Target, the TsaB subunit of the tRNA threonylcarbamoyltransferase complex from an unclassified Ignavibacteriota bacterium (possibly one domain of it): MKINRILAIESSGINSGIAIGTINELIYETSLYLRHSHDETLAYQIKQTLEFLNLEISDIEAVAVSSGPGSFTGLRVGSAIAKGITFGEVPKLIDVPTMNSFAFAASEFANILDVKSIFVIIPSNKDYYFVSEHNKSGNLIKEPILYSKEDVQKMNLDLNVVCGTGANDFKGNNYQLSELNRLTPRFILKFAQLKYVEKEFVKSELFKPQYFQDFKPTQKKVDK
Starting binder, a 64-residue minibinder: MEKVDVSAEQLKALVKEYKEELGEGFTRVMLFLLEIKKLKGLDKYFDDIKPLLTDEVIEYFKKI

In silico complex, binder last:
Amino acid sequence: MKINRILAIESSGINSGIAIGTINELIYETSLYLRHSHDETLAYQIKQTLEFLNLEISDIEAVAVSSGPGSFTGLRVGSAIAKGITFGEVPKLIDVPTMNSFAFAASEFANILDVKSIFVIIPSNKDYYFVSEHNKSGNLIKEPILYSKEDVQKMNLDLNVVCGTGANDFKGNNYQLSELNRLTPRFILKFAQLKYVEKEFVKSELFKPQYFQDFKPTQKKVDK
Amino acid sequence: MEKVDVSAEQLKALVKEYKEELGEGFTRVMLFLLEIKKLKGLDKYFDDIKPLLTDEVIEYFKKI
Repeated sequence: MKINRILAIESSGINSGIAIGTINELIYETSLYLRHSHDETLAYQIKQTLEFLNLEISDIEAVAVSSGPGSFTGLRVGSAIAKGITFGEVPKLIDVPTMNSFAFAASEFANILDVKSIFVIIPSNKDYYFVSEHNKSGNLIKEPILYSKEDVQKMNLDLNVVCGTGANDFKGNNYQLSELNRLTPRFILKFAQLKYVEKEFVKSELFKPQYFQDFKPTQKKVDK
Repeated sequence: MEKVDVSAEQLKALVKEYKEELGEGFTRVMLFLLEIKKLKGLDKYFDDIKPLLTDEVIEYFKKI
């Protein structure tokens, strides 16, 4: 009996966790909301979850991993684990860009509200944010670019969905759900289910996450 | 069942990446991988990767 199981790994933010599902369903999710815990917990979370579900790694058809942008510390651990598990291309590897994962997770909310756009906002440092724009189905319109807080405040966010870990800094006449302000493992899984059906896999040895430090800010000089 | 196409060079590259990226976490993650992956024939590549391994990982290889 063939059951196509996907293991999703989230490690790009301040939380870490995994989800296991089929191409259609979430089976199990665990998430830990503690800073700097990724290298101590993520391997144990996977091992314990497989044991609890009475699964072997050979029962996993694909591994999905958040690919950033994100912190070096979290992304490097998730990347290393995913590349190790998918070594030899069995199971397959699916990269899941962090911004796309948020946008896809927000798409049901955006469609119910019939908004034009979903804006995904993630803080990079104190005064800068990654921002991408997606249509209400979660498809990318404008790629992630690093903006100053002032420039984000000038964007027309009104009557659109705003999500991501930086969304709370830009409350206003826009639609937000607190559950869309954290990247959870089931969001990684949901996006990965699409990629699995489309057979969009990446070679394990070529996978590299996108770290915050890999992006050069588009600097706008702040006037008095 | 077809053999998974793993070369010594590919395994060595993975282990080098683990060493570079994981620092103090290397032993933990390496032991995790060996436990869950259960790759047959990995022993024939052991001499190629041994210089990159920690003592605890080497001891684990001796048991399998």

TsaB belongs to the machinery that makes the t6A modification on tRNA. No laboratory measurement stands behind these notes: the structures are computed, and each effect is called from how a structure prediction model rates the interface.

The site on the target combines helix surfaces with a short loop. Its greasy part includes A43, I46, I57, V77, A80, I81, I85 and F87. Charged residues lie around and among these: E40, K47, R76 and K83. G84 offers almost no side chain, so a binder can come close to the backbone there.

The starting binder covers this site mainly with two helices. On helix 1, L11 and L14 touch the target's F87, L22 covers V77 and A80, Y18 hydrogen-bonds to the backbone of A80 and G84, and E17 forms a salt bridge with K83. On helix 2, F32 sits among A43, I46, K47 and I85, I36 touches I57 and I85, and E35 pairs with K47. This is the first baseline. Each variant below is compared with the baseline of the moment, and a swap is carried forward only if it is predicted to do better.

If F32Y were made, binding of this binder to the target would probably be badly compromised. In the baseline, F32 on helix 2 lies against the target's A43, I46 and I85 and the chain of K47. With tyrosine, the model no longer places the residue confidently, so there are no new contacts to read. Tyrosine keeps the ring but adds a polar hydroxyl, which probably sits poorly in such a greasy spot. The baseline stays as it was.

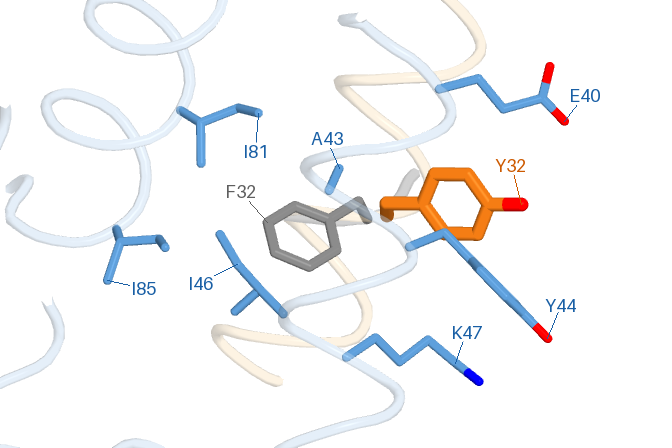
Close-up of F32Y, with the old side chain in gray, the new one in orange and target residues E40, A43, Y44, I46, K47, I81 and I85 in blue. Only one of the repeated predictions is pictured each time, with dashes for its possible hydrogen bonds; only those that persist from model to model count as bonds in the text.

The binder is changed by E21A. What follows for binding is a predicted impairment, of plain rather than drastic size. E21 is on helix 1, where its backbone hydrogen-bonds to the target's R76. That bond survives the swap, as it can when the side chain is not involved, and A21 also rests against R76. Elsewhere, L14 loses G84 while L33 gains I85. The likeliest reason is size: alanine's short side chain can cover little of the target here. The baseline keeps E21.

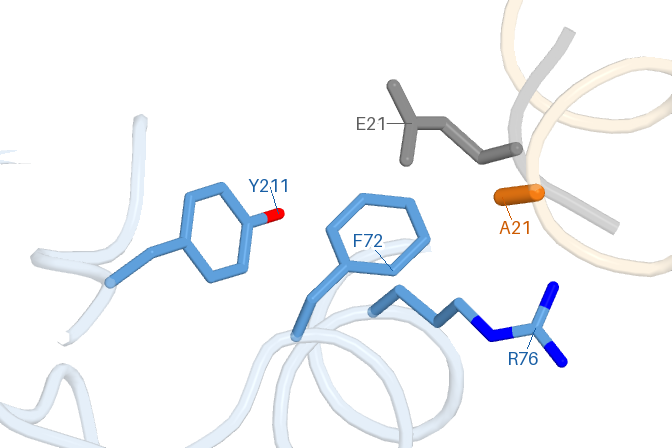
Close-up of E21A, with target residues F72, R76 and Y211.

In comparison to the baseline, the binder carrying Y18I shows a predicted gain in affinity for the target. Y18, on helix 1, hydrogen-bonds through its side chain to the backbone of the target's A80 and G84 and also lies on A80. Isoleucine gives up both hydrogen bonds and keeps only a light touch on A80. Other binder residues shift: V4 gains V90, V29 gains I81 and L33 gains I85, while K37 loses its contacts with I85 and F87. The local contacts alone do not explain the gain; the added greasy contacts elsewhere may contribute. Y18I is carried forward, and the baseline now has I18.

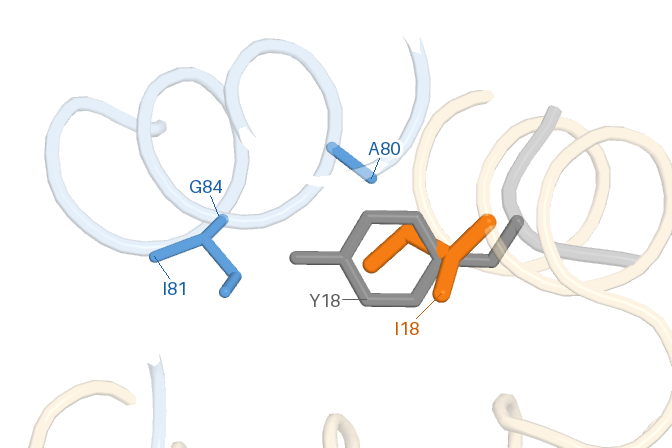
Close-up of Y18I, with target residues A80, I81 and G84.

In terms of binding, L33P is predicted to be a large step backward from the baseline. L33 is in helix 2, where it covers the target's G84 and I85. With proline there, the model gives no trustworthy placement, so the contacts cannot be compared. Proline fits badly within a helix because its backbone cannot make the usual helical hydrogen bond, so the swap may well disturb the helix that carries F32 and its neighbors. The baseline keeps L33.

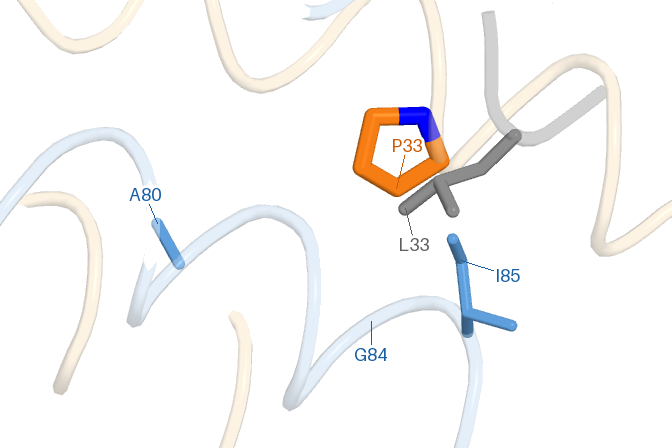
Close-up of L33P, with target residues A80, G84 and I85.

Binding with L22D and F32Y together is predicted to worsen severely. L22, on helix 1, covers the target's V77 and A80; F32, on helix 2, sits among A43, I46, K47 and I85. Neither new residue is placed with confidence. Aspartate brings a charge to a greasy contact, which is probably unfavorable. But F32Y was already predicted to be very harmful by itself in the earlier background, so this pair cannot show how much L22D adds. Neither swap is kept.

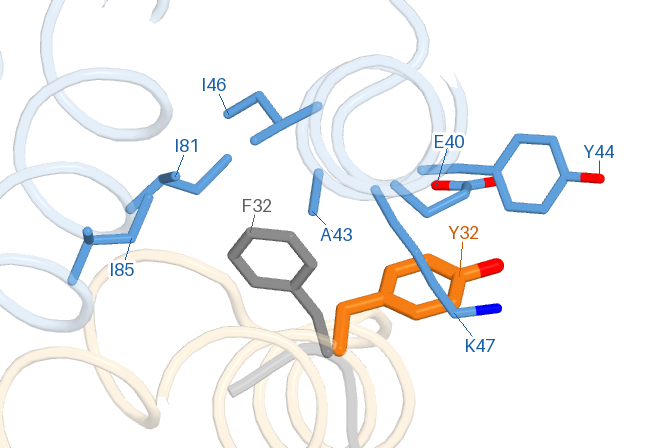
Close-up of the F32Y swap in this double variant, with target residues E40, A43, Y44, I46, K47, I81 and I85.

Binding to the target after R28E: reduced, tentatively, in the model's prediction. R28, near the start of helix 2, touches the target's E40 and forms a salt bridge with it. Glutamate still lies against E40, but the salt bridge is gone and two negative charges now meet. Around it, K37 regains I85 and F87, while K38 loses I85 and V4 loses G88. The lost salt bridge is the simplest explanation. The baseline keeps R28.

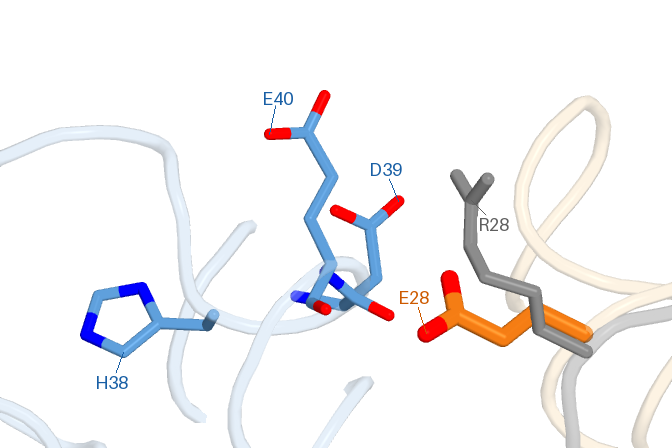
Close-up of R28E, with target residues H38, D39 and E40.

If I36T and K37F were made together, binding of this binder to the target would probably be improved. Both are on helix 2. In the baseline, I36 touches the target's I57, and K37 has no steady contact. Afterward, T36 only grazes I57 and I85, while F37 lies against G84. At a distance, M1 now covers I57 and S58, and Q10 gains a hydrogen bond to E205. There are losses too: L14 leaves G84, E17 loses some contact with K83, and K38 loses its hydrogen bond to the backbone of I85. An aromatic ring in place of an idle lysine may help, but the swaps came together, so neither can claim the gain. Both are carried forward.

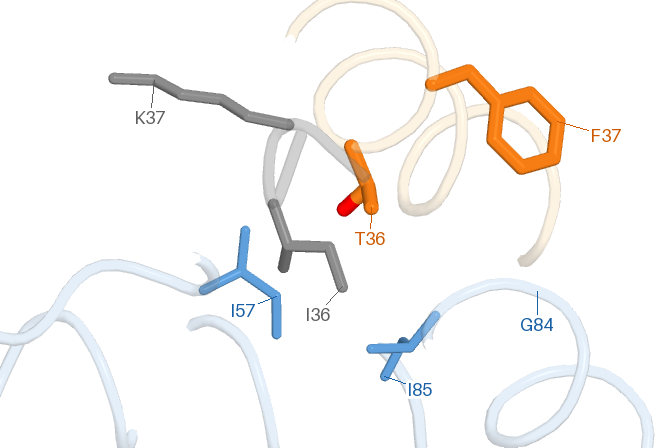
Close-up of I36T and K37F, with the old binder laid onto the new pose and target residues I57, G84 and I85.

The binder is changed by F32T and K40I. What follows for binding is a severe predicted impairment. F32 fills the space by the target's A43, I46, K47 and I85; T32 reaches only A43, and lightly. K40, late in helix 2, hydrogen-bonds through its side chain to the backbone of I85, F87 and V90; I40 merely brushes F87 and V90. Q10 also loses F87 and E205, and F37 loses G84. Threonine is probably too small for the first position, and isoleucine's side chain cannot hydrogen-bond at the second. The pair does not say which loss matters more. The baseline is unchanged.

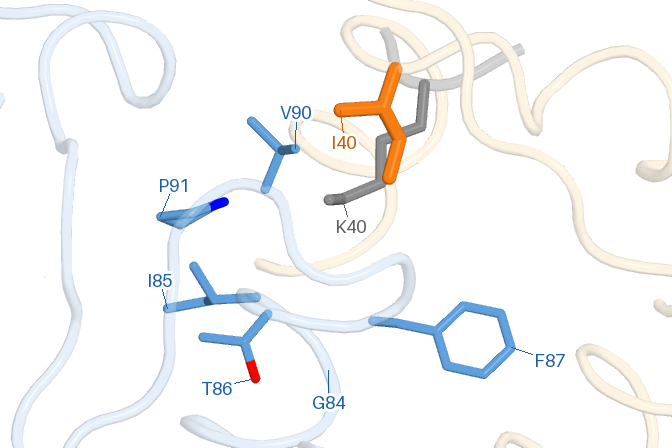
Close-up of the K40I swap in this double variant, with target residues G84, I85, T86, F87, V90 and P91.

In comparison to the baseline, the binder carrying L14I and I18M shows no real change in predicted affinity for the target. Both positions are on helix 1. Residue 14 touches the target's K83 and F87 before and after, and residue 18 stays on A80. Each swap exchanges one greasy side chain for another of similar size, which probably explains the even result. With no gain, the baseline keeps L14 and I18.

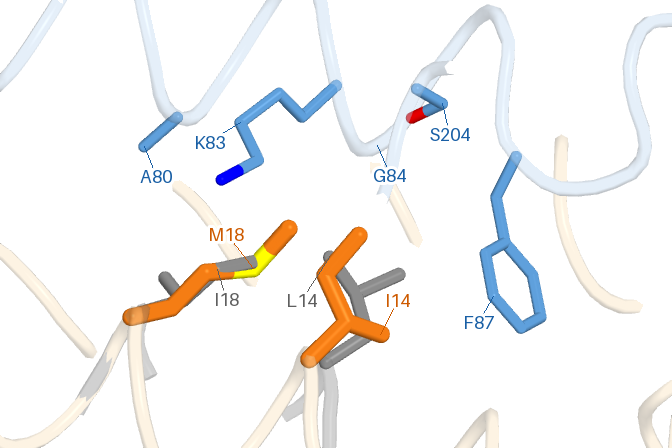
Close-up of L14I and I18M, with target residues A80, K83, G84, F87 and S204.

In terms of binding, Q10E with L22K is predicted to be a step backward from the baseline. Q10, at the start of helix 1, touches the target's F87 and hydrogen-bonds to E205. E10 keeps F87 but sets a negative charge near that of E205. L22 covers R76, V77 and A80; K22 has no steady contact at all. The backbone hydrogen bond to R76 passes from E21 to E20, and E17 gains contact with K83. A positive lysine suits neither the greasy patch nor nearby R76, so L22K is a reasonable suspect, but this pair alone cannot settle it. Neither swap is kept.

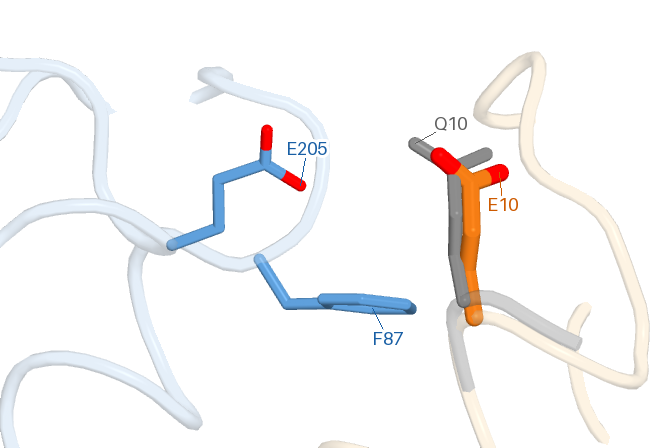
Close-up of the Q10E swap in this double variant, with target residues F87 and E205.

Binding with R28E, now tried on the newer baseline, is predicted to hold. Here R28 still touches the target's E40, but the earlier salt bridge is absent. E28 grazes D39 and E40. With no salt bridge to lose, the swap probably costs little, despite the like charges. Context matters: the same swap was predicted to be harmful when that bond was present. The baseline keeps R28.

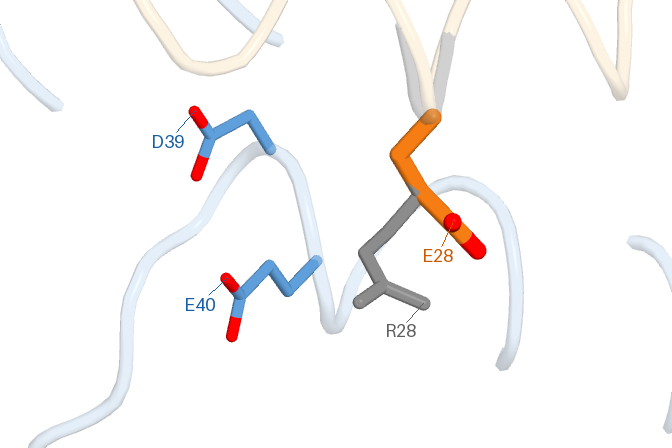
Close-up of R28E on the newer baseline, with target residues D39 and E40.

Binding to the target after V29F: sharply reduced, tentatively, in the prediction. V29, on helix 2, touches the target's I81. Phenylalanine reaches further, to A43, I81 and I85, and E21 even gains a salt bridge with R76. Yet L22 loses R76 and A80, and F32 loses A43. The larger ring probably crowds its neighbors out of place. More contacts at one position need not mean a better interface. The baseline keeps V29.

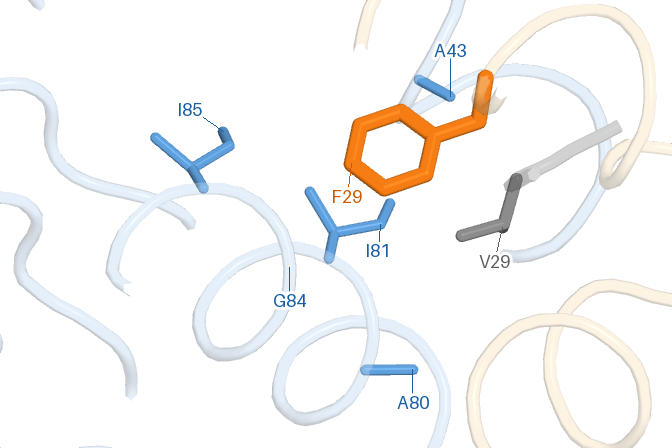
Close-up of V29F, with target residues A43, A80, I81, G84 and I85.

If E35K were made, binding of this binder to the target would probably be badly compromised. E35, on helix 2, only lightly touches the target's K47 in this baseline, and K35 has no steady contact. M1 loses I57 and S58, and Q10 loses its hydrogen bond to E205, although F37 gains I46 and L50. Lysine facing lysine is likely to repel, which fits the direction of the result; the light contact lost at this position does not by itself account for its size. The baseline keeps E35.

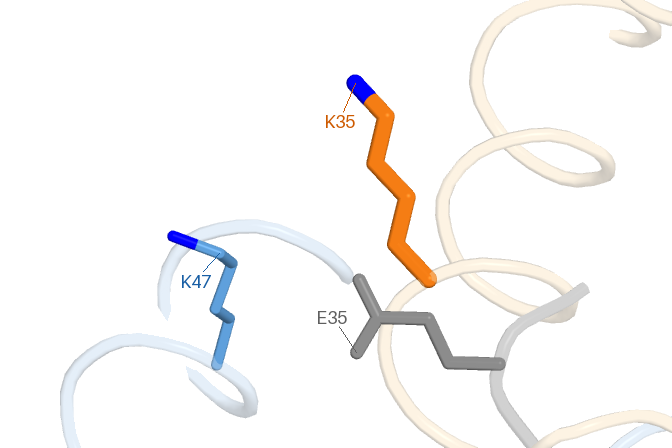
Close-up of E35K, with target residue K47.

The binder is changed by Q10E and R28E. What follows for binding is no net effect, as predicted. E10 stays on the target's F87 but gives up the hydrogen bond to E205 and faces its like charge. E28 stays against E40. Presumably both positions lie where a modest charge mismatch is tolerated. This also sharpens the earlier suspicion: since Q10E is harmless in this pair, L22K probably caused most of the loss seen when those two were combined. The baseline is unchanged.

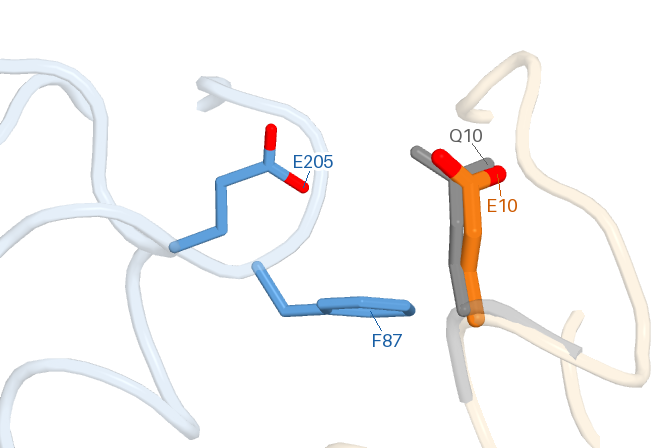
Close-up of the Q10E swap in this double variant, with target residues F87 and E205.

In comparison to the baseline, the binder carrying K40R shows a predicted loss of affinity for the target. R40 keeps the positive charge and all the side-chain hydrogen bonds to the backbone of the target's I85, F87 and V90. What disappears lies elsewhere: M1 leaves I57, Q10 loses its hydrogen bond to E205, and F37 leaves G84. The contacts at position 40 do not explain the result; arginine's greater bulk may disturb the fit around it. The baseline keeps K40.

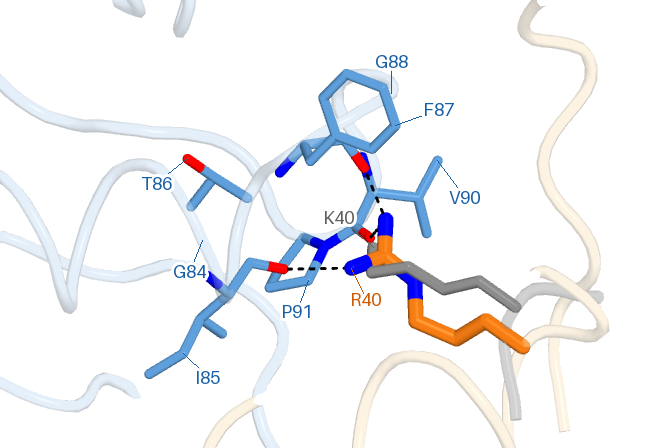
Close-up of K40R, with target residues G84, I85, T86, F87, G88, V90 and P91.

In terms of binding, E21L is predicted to be neither a gain nor a loss relative to the baseline. E21 hydrogen-bonds to the target's R76 through its backbone and also to Y211. Leucine keeps the backbone bond, loses Y211, and covers R76 and A80 instead. E17 gains contact with K83, while L22 leaves R76 and F37 leaves G84. Greasy cover probably makes up for the lost polar contact, something the much smaller alanine could not do. The baseline keeps E21.

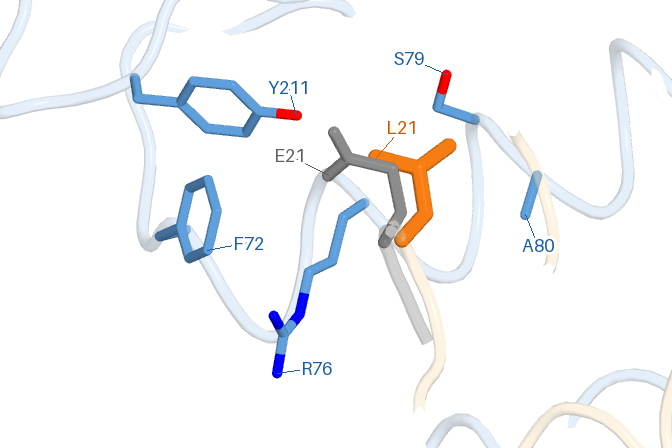
Close-up of E21L, with target residues F72, R76, S79, A80 and Y211.

The best design is therefore the baseline carrying Y18I, I36T and K37F, predicted to be far better than the start: MEKVDVSAEQLKALVKEIKEELGEGFTRVMLFLLETFKLKGLDKYFDDIKPLLTDEVIEYFKKI

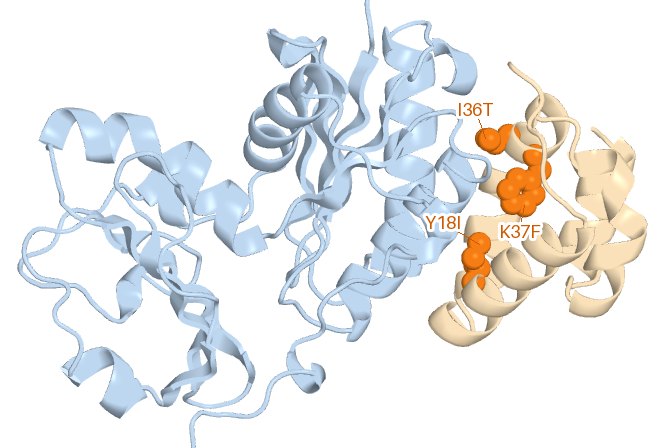
The whole final complex, with the target in pale blue, the binder in pale orange and the side chains that differ from the start as orange spheres.

What does this target want from a binder? The predictions favor a greasy core on two helices. Position 32 is the most demanding: phenylalanine suits the pocket formed by A43, I46, K47 and I85, while every variant with tyrosine or threonine there fares far worse, though only tyrosine was tried alone. Position 33 should hold a residue that is at home in a helix, such as leucine, and not proline. Position 29 favors a modest side chain like valine against I81; phenylalanine appears too large. Position 22 probably needs a greasy residue over V77 and A80, since both charged swaps appear in losing pairs, though neither was tested alone.

Position 18 is predicted to do better with isoleucine than with tyrosine, and methionine seems equally acceptable, as does isoleucine at 14. Position 40 favors lysine, whose side chain hydrogen-bonds to the loop backbone; arginine does less well even with those bonds intact. Near K47, position 35 should stay acidic, or at least avoid lysine. Position 21 accepts glutamate or leucine, but alanine seems too small.

The edges are more forgiving. Glutamate at 10 appears tolerable, and at 28 the cost depends on whether arginine is making its salt bridge with E40. Threonine at 36 with phenylalanine at 37 is favored as a pair, with the credit still undivided. Some contacts, such as E17 with K83 and L11 with F87, persist in the final design but were never tested by a swap, so their importance remains an open question. In short, the predictions favor keeping the center greasy and well fitted, matching charge where a salt bridge actually forms, and avoiding bulk, polarity or a helix breaker in the middle of the interface.